Q: The target is a 3'-5' exonuclease from Bradyrhizobium: MSIDAEAHCVAEWFLDRKKAGYEWSQMACLYPEHWIGGRVAQILSGHGAPIDIAKDNRNRVSVKRVAVRFLSMHSAKGLEFPCVAIAGLGLLGRHGETVEECVRLTYVGVTRATHEALLTYSSESALVQRLIAWPAPRRRSFTR

The starting minibinder is: MEEELYIIKLKFTDDGIYARAQMVTEDDDGTRKKRGHRFVPPDDDDDEELIKIILFLLIKLRR

Predicted complex (target, then binder):
């Protein structure tokens, strides 16, 4: 259920970006696992947004259409979009990646955005819990 | 730690990177409950943990 709630929040963010004046083609959803990207796309499509998933049949029908791009974080290198959302950040590291590798991939994904970015994650994810446990940058106690 | 959904919103401007964090929780009955933790620029507050995660990710990778 928390993944569904996460996907819903991501979809709502994209709808808000449209209302703020961004075009569908200026939006990309990145994800570490295809199934969460599919959930976001499903929700967005239900609200009338055009969708372009790299492996979706819709992509074959809608060549060069104005659509929200859906792609794996691993495929986002070299691309840029005004609005980027990373859905399912906590799912990183499930294939034996180190925390360092996951942080680097997250950074690359976030920096695909030129204007606005969204990151979502669950506090129960193994990656987030490891990040919390890592030595904090500079001041370990921020308010002493 | 509870089952919580964290949402981090970033805006890239000429003045810098601005961040906001939100936390969403779900009640035992399955009803979703949203609590907005809008943070202005990093200040010492009870909910700065999300900001630490953002800063950790950004600083650890060094721009």
């Amino acid at each position: 259920m928390s993944i569904d709630a996460e996907a819903h929040c991501v979809a709502e963010w994209f709808l808000d970006r449209k209302k703020a004046g961004y075009e569908w083609s200026q939006m990309a959803c990145l994800y570490p696992e295809h199934w969460i990207g599919g959930r976001v796309a499903q929700i967005l499509s239900g609200h009338g947004a055009p969708i372009d998933i790299a492996k979706d049949n819709r992509n074959r029908v809608s060549v060069k259409r104005v659509a929200v791009r859906f792609l794996s974080m691993h495929s986002a290198k070299g691309l840029e979009f005004p609005c980027v959302a990373i859905a399912g950040l906590g799912l990183l590291g499930r294939h034996g990646e180190t925390v360092e590798e996951c942080v680097r991939l997250t950074y690359v994904g976030v920096t695909r955005a030129t204007h606005e970015a969204l990151l979502t994650y669950s506090s129960e994810s193994a990656l987030v819990q490891r990040l919390i446990a890592w030595p904090a940058p500079r001041r370990r106690s921020f308010t002493r | 730690m509870e089952e919580e959904l964290y949402i981090i919103k970033l805006k890239f401007t000429d003045d810098g990177i601005y961040a906001r964090a939100q936390m969403v929780t779900e009640d035992d009955d399955g009803t979703r409950k949203k609590r907005g933790h809008r943070f202005v620029p990093p200040d010492d507050d009870d909910d700065e943990e999300l900001i630490k995660i953002i800063l950790f990710l950004l600083i650890k990778l060094r721009r």

A: All structures here are models, and the effects on binding are predicted from them, not measured.

Q: Binder E48 touches target F142, and binder L61 touches target Y107. Does E48L/L61I bind more tightly or more loosely than the starting reference?

A: Neither; it is predicted to bind about as well. Both contacts disappear, suggesting they contribute little. The reference stays.

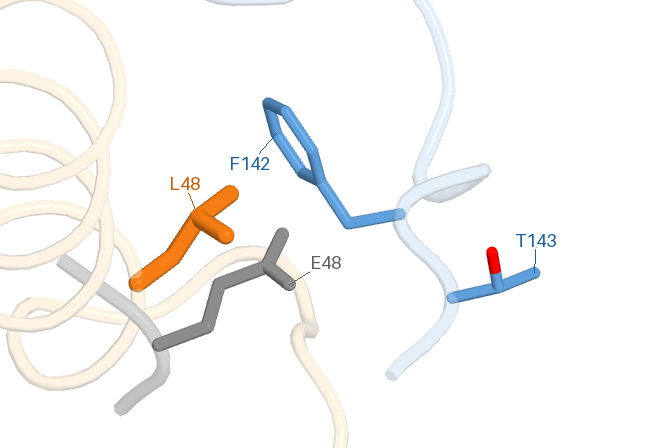
E48L near target F142 and T143, with the old side chain gray, the new one orange and target residues blue. These views use one predicted model apiece and draw its polar contacts as dashes; the text counts only contacts that most of the models share.

Q: Binder K11 grazes target H115 and E116, while binder L57 rests on target V103. Is K11I/L57N favourable?

A: Neutral in the prediction, so it is not kept. N57 leaves the target, but the binder shifts, bringing its L55 onto target V103 and its I59 onto target L131, which may compensate.

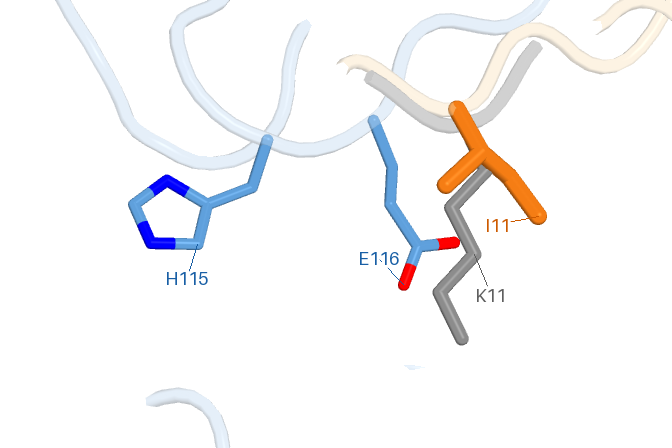
K11I beside target H115 and E116.

Q: How would you categorise K11R, at that same lightly engaged strand position?

A: Affinity-neutral, as modelled, and set aside. Arginine keeps the charge and glancing contacts, probably explaining the tie, although the shifted binder loses contacts with target S123.

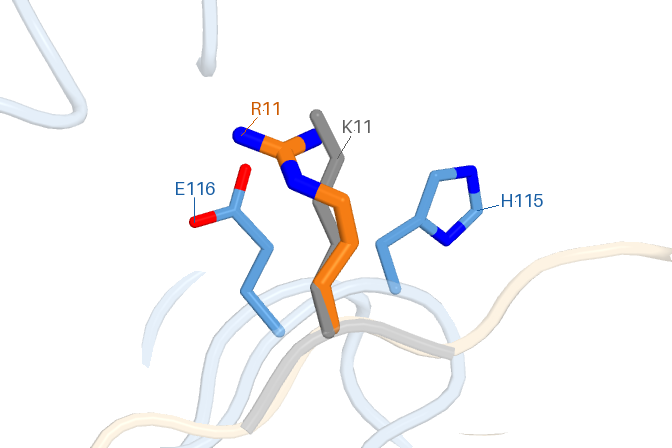
K11R beside target H115 and E116.

Q: In the binder's helix, I53 brushes target I132 and L57 meets target V103. Is I53V/L57T tighter or looser?

A: Predicted binding is about the same, and the reference stands. Neither smaller residue holds a contact. In a shifted pose, binder I51 and I59 gain hydrophobic packing, perhaps offsetting losses at target V103 and S123.

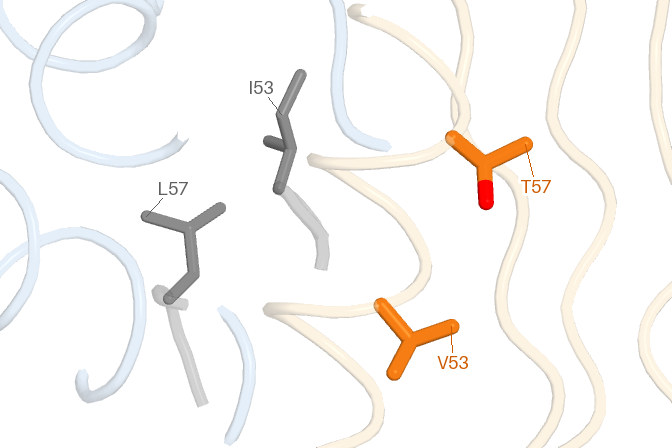
I53V/L57T, with the old binder overlaid on the new pose and no target residue close enough to draw.

Q: Binder L10 lies against target A117 and L119, next to the lightly engaged binder K11. Does L10V/K11L help?

A: It is computed to be neutral and is dropped. V10 keeps the backbone hydrogen bond to target A117 but loses the packing. Binder L11 now meets target E116, and binder F12 reaches target V110, possibly balancing that.

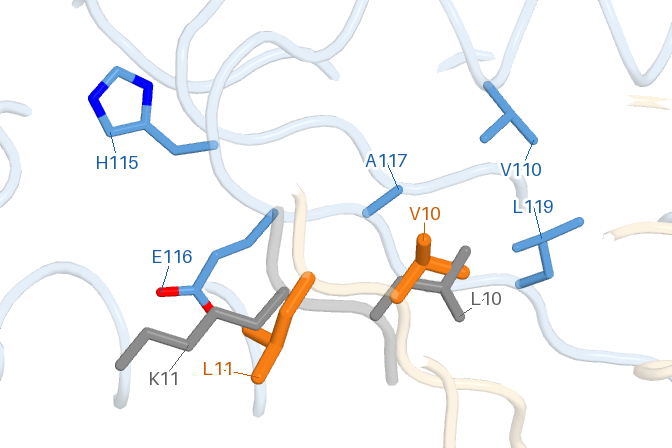
L10V/K11L among target V110, E116, A117 and L119.

Q: Binder E26, in the second strand, skims target M1, and I59, in the helix, touches target P137. Which category fits E26I/I59R?

A: Affinity-enhancing, by prediction; this mutant becomes the reference. R59 hydrogen-bonds to the backbone of target I132, and the shifted pose brings binder L58 against that residue too. I26 only grazes target A5. The helix contacts seem the likelier cause, but neither edit is tested alone.

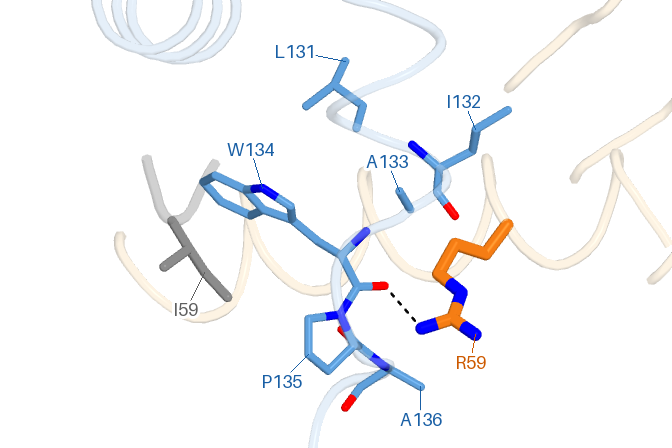
I59R near target I132 and P135, with the old binder overlaid on the new pose.

Q: Binder L55, in the helix, now leans on target L131. Does L55S tighten or loosen binding?

A: It tightens predicted binding and is carried forward. Serine hydrogen-bonds to the backbone of target L131, I132 and W134, and binder R62 gains a hydrogen bond to target Y121. A small hydroxyl probably suits the backbone groups exposed where this target helix ends.

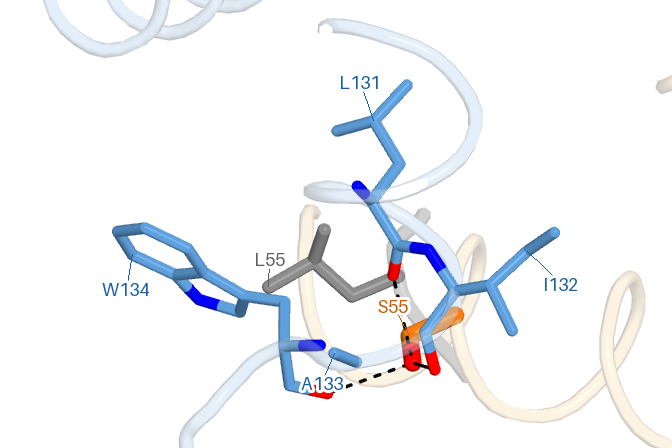
L55S beside target L131, I132 and W134.

Q: Binder Y6 pairs its backbone with target Y121 and packs against it. Is Y6R favourable?

A: No, the prediction is unfavourable, so Y6 stays. Arginine retains both interactions and adds a salt bridge to target E124, but binder R62 loses its bond to target Y121. The arginines may compete for this area.

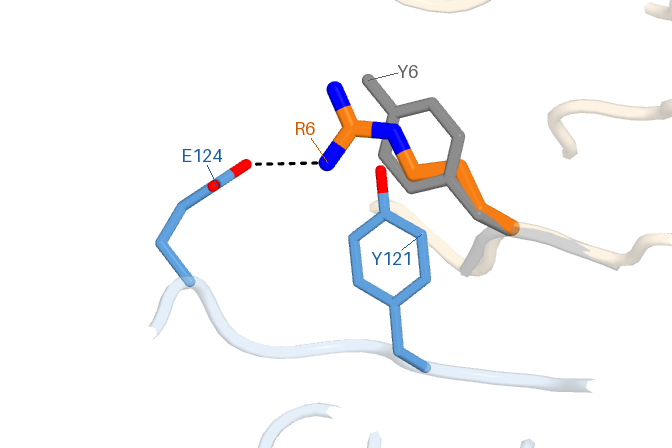
Y6R beside target Y121 and E124.

Q: How does L10W rate, replacing the strand leucine that contacts target A117 and L119?

A: Strongly affinity-reducing in the model, and rejected. W10 keeps the backbone bond and reaches target V110 but leaves L119. Binder L50 loses target V110, and binder S55 loses its bond to target I132, suggesting the bulky ring disturbs the helix's fit.

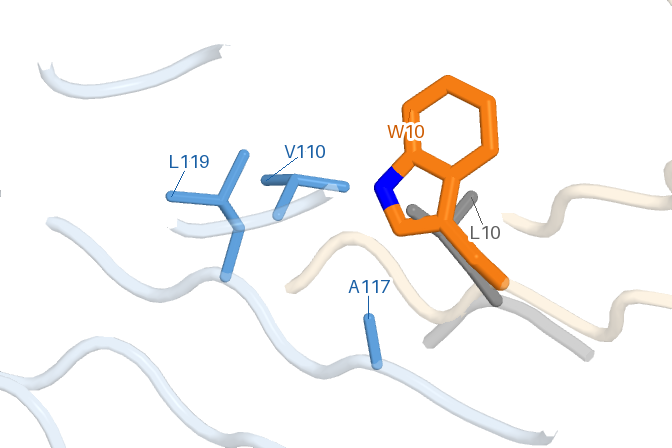
L10W among target V110, A117 and L119.

Q: Binder I51, in the helix, sits against target Y107 and W134. Is I51M tighter or looser?

A: Neither, by prediction, so I51 remains. Methionine touches the same aromatic residues, which apparently accept either hydrophobic shape.

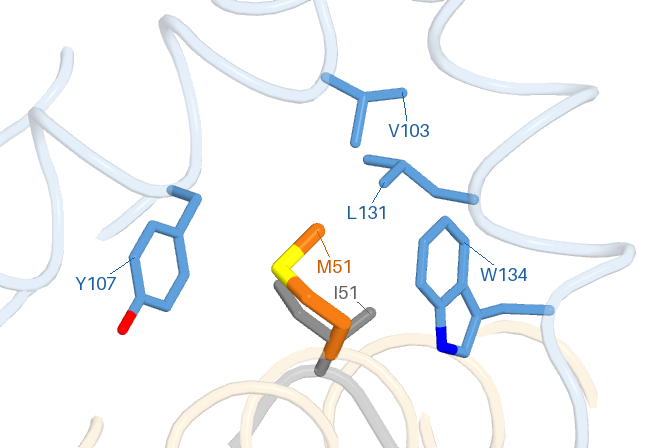
I51M near target Y107 and W134.

Q: On the binder's strand, L5 touches target E6 and C9, and I8 pairs with and packs against target L119. Is L5H/I8M beneficial?

A: No, it is expected to weaken binding and is discarded. M8 preserves its contacts, H5 trades target C9 for A5, and binder R62 loses its bond to target Y121. The more polar histidine may fit poorly, though either edit could be responsible.

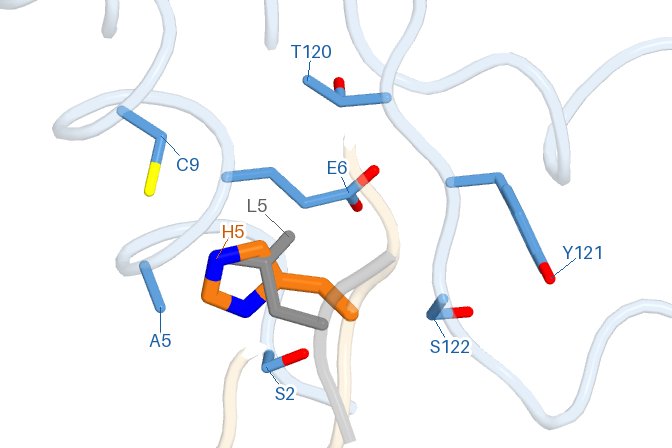
L5H near target A5, E6 and C9.

Q: Binder L58 packs from the helix against target Y121 and I132. How would you classify L58A?

A: Affinity-reducing, as computed, so L58 stays. Alanine makes no lasting contact, the pose moves, and binder L50, K52 and S55 lose interactions. Leucine's bulk probably helps seat the helix.

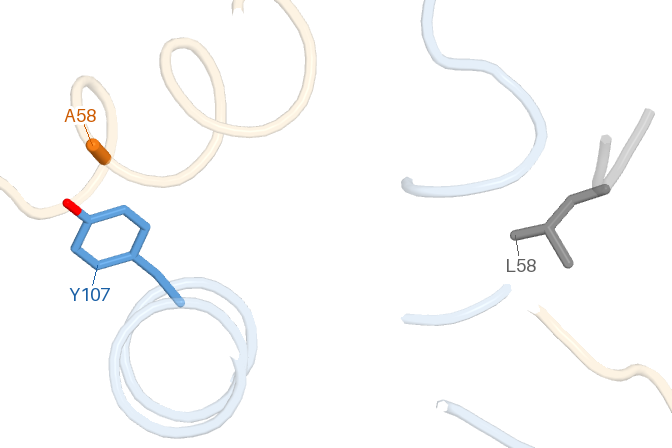
L58A with target Y107, the old binder overlaid on the new pose.

Q: Binder Y6 contacts target Y121, and binder F12 lies along target T114 to A117. Does Y6V/F12W bind more tightly or more loosely?

A: About equally in the model; the reference is unchanged. V6 still packs against target Y121, while W12 exchanges target T114 for V110 and A113. Both keep their backbone bonds, which may explain the tolerance.

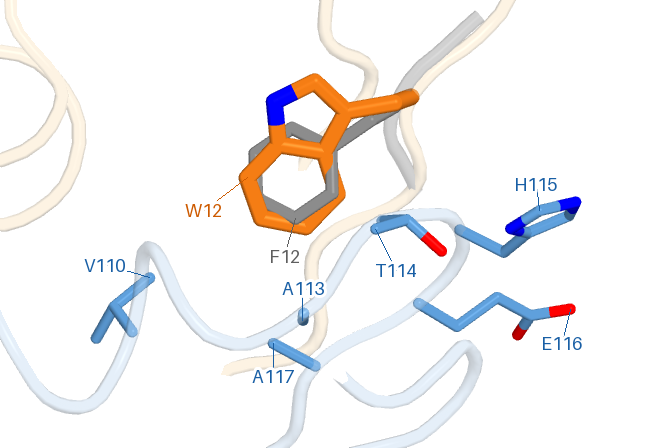
F12W beside target V110 and A113 through A117.

Q: Binder K11 grazes target H115 and E116, while binder D27, in the second strand, has no stable contact. Is K11R/D27K favourable?

A: Yes, it is predicted favourable and becomes the reference. The contacts are unchanged and do not explain why. K11R was neutral in the starting design, hinting at D27K or the combination, but the background differs.

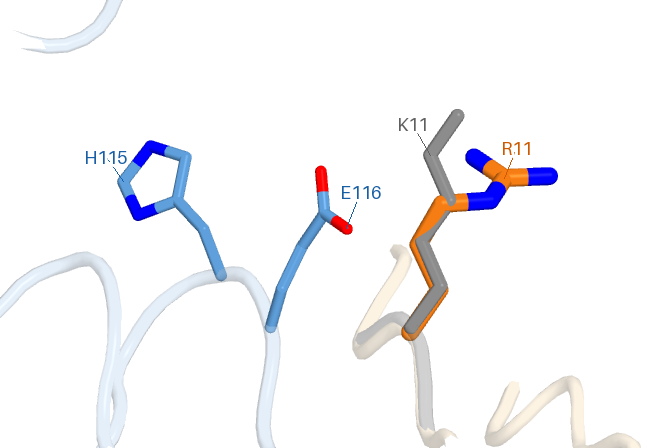
K11R near target H115 and E116.

Q: Which category fits Y6R/D47M? Binder Y6 rests on target Y121, and binder D47, in a loop, has no consistent target partner.

A: Strongly affinity-reducing, by prediction, and not adopted. R6 adds packing against target I132, while M47 stays unengaged. The pose shifts, separating binder I51 from target L131 and breaking binder R62's bond to target Y121, which may contribute.

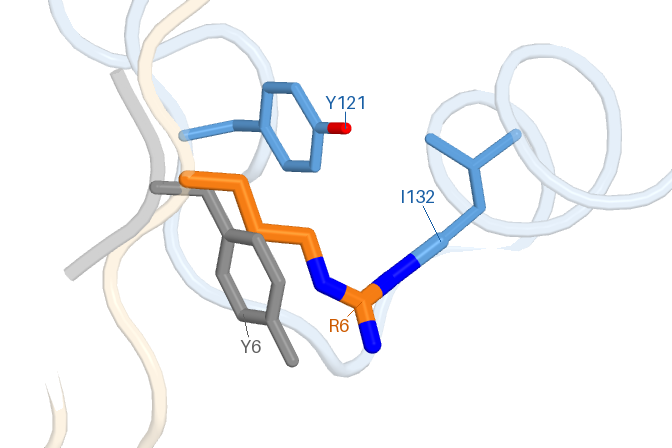
Y6R beside target Y121 and I132.

Q: With Y6R alone in this reference, again replacing the tyrosine against target Y121, is binding tighter or looser?

A: Far looser, as modelled, so it is rejected. R6 gains a hydrogen bond to target Y121 while binder R62 loses its own, again suggesting competition. Packing against target W13 by binder K9, and against target L131 by binder I51, also goes.

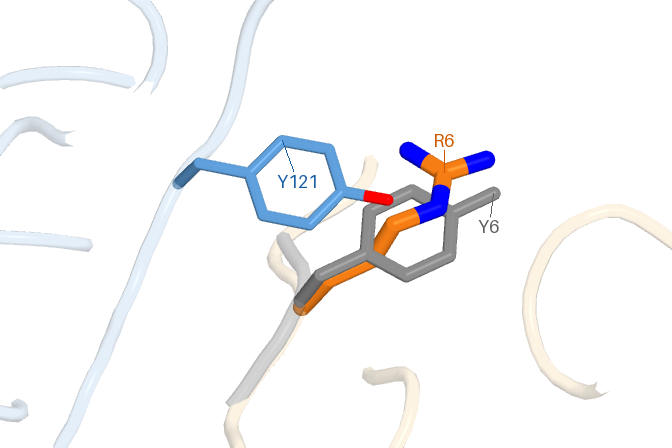
Y6R beside target Y121.

Q: Binder Y6 and L58 both touch target Y121, and L58 also meets target I132. Is Y6R/L58M favourable?

A: No, it is predicted unfavourable and is dropped, though the loss is milder than with Y6R alone. M58 keeps leucine's partners and adds target L131, perhaps compensating in part. R6 holds its contacts, but binder R62's bond to target Y121 is again missing.

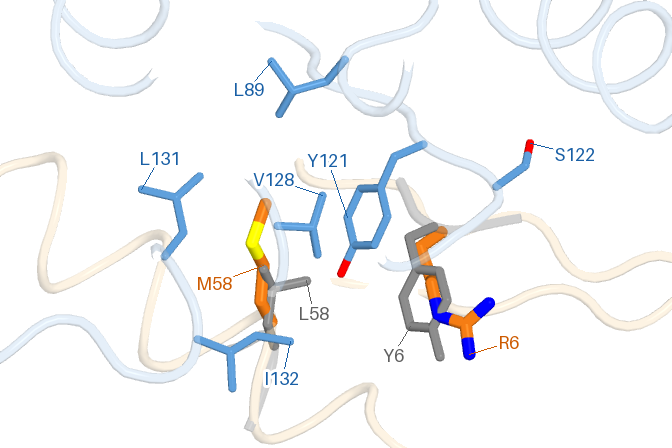
Y6R/L58M near target Y121, L131 and I132.

Q: How does D47M rate by itself, at that loop position without a steady contact?

A: Strongly affinity-reducing in the prediction, so D47 stays. M47 gains packing against target Y107, so the contacts do not account for the loss. Aspartate might help shape the loop leading into the binder's helix.

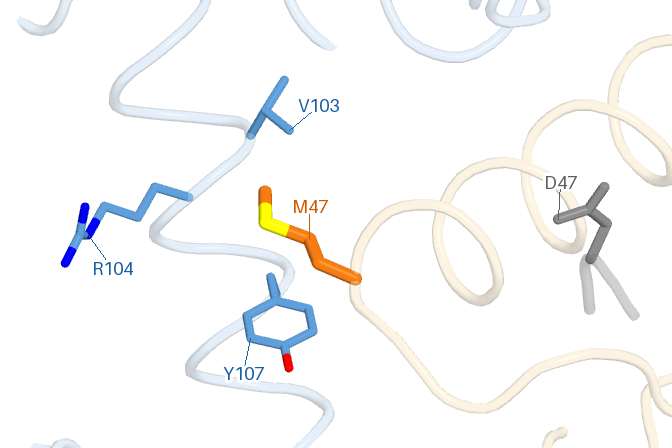
D47M near target V103, R104 and Y107, with the old binder overlaid on the new pose.

Q: Which design comes out best overall?

A: The one carrying K11R/E26I/D27K/L55S/I59R. Its interface is confidently modelled, and it is predicted to bind far better than the start: MEEELYIIKLRFTDDGIYARAQMVTIKDDGTRKKRGHRFVPPDDDDDEELIKIISFLLRKLRR

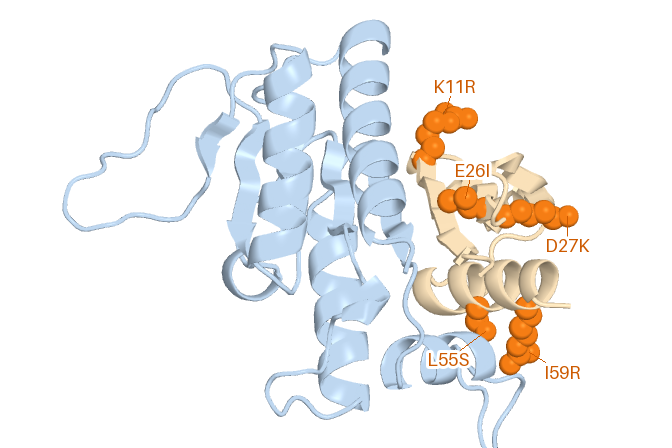
The final complex, with the target pale blue, the binder pale orange and side chains that differ from the start as orange spheres.

Q: What does this target want from a binder?

A: The predictions favour a paired strand with a helix seated alongside. Binder positions 6, 8, 10 and 12 make backbone hydrogen bonds to target Y121, L119, A117 and H115, with hydrophobic or aromatic side chains adding packing. Position 10 suits moderate size, such as leucine.

In the binder's helix, they favour hydrophobic residues at 50 and 51, near target Y107, and leucine at 58, against target Y121 and I132. Binder S55 and R59 supply hydrogen bonds to the backbone around target I132, while binder R62 engages target Y121 and E124.

They argue against arginine at binder position 6, tryptophan at 10, alanine at 58, methionine at 47 and the L5H/I8M pair. An added contact appears to be worth little when it disturbs those already holding the strand and helix in place.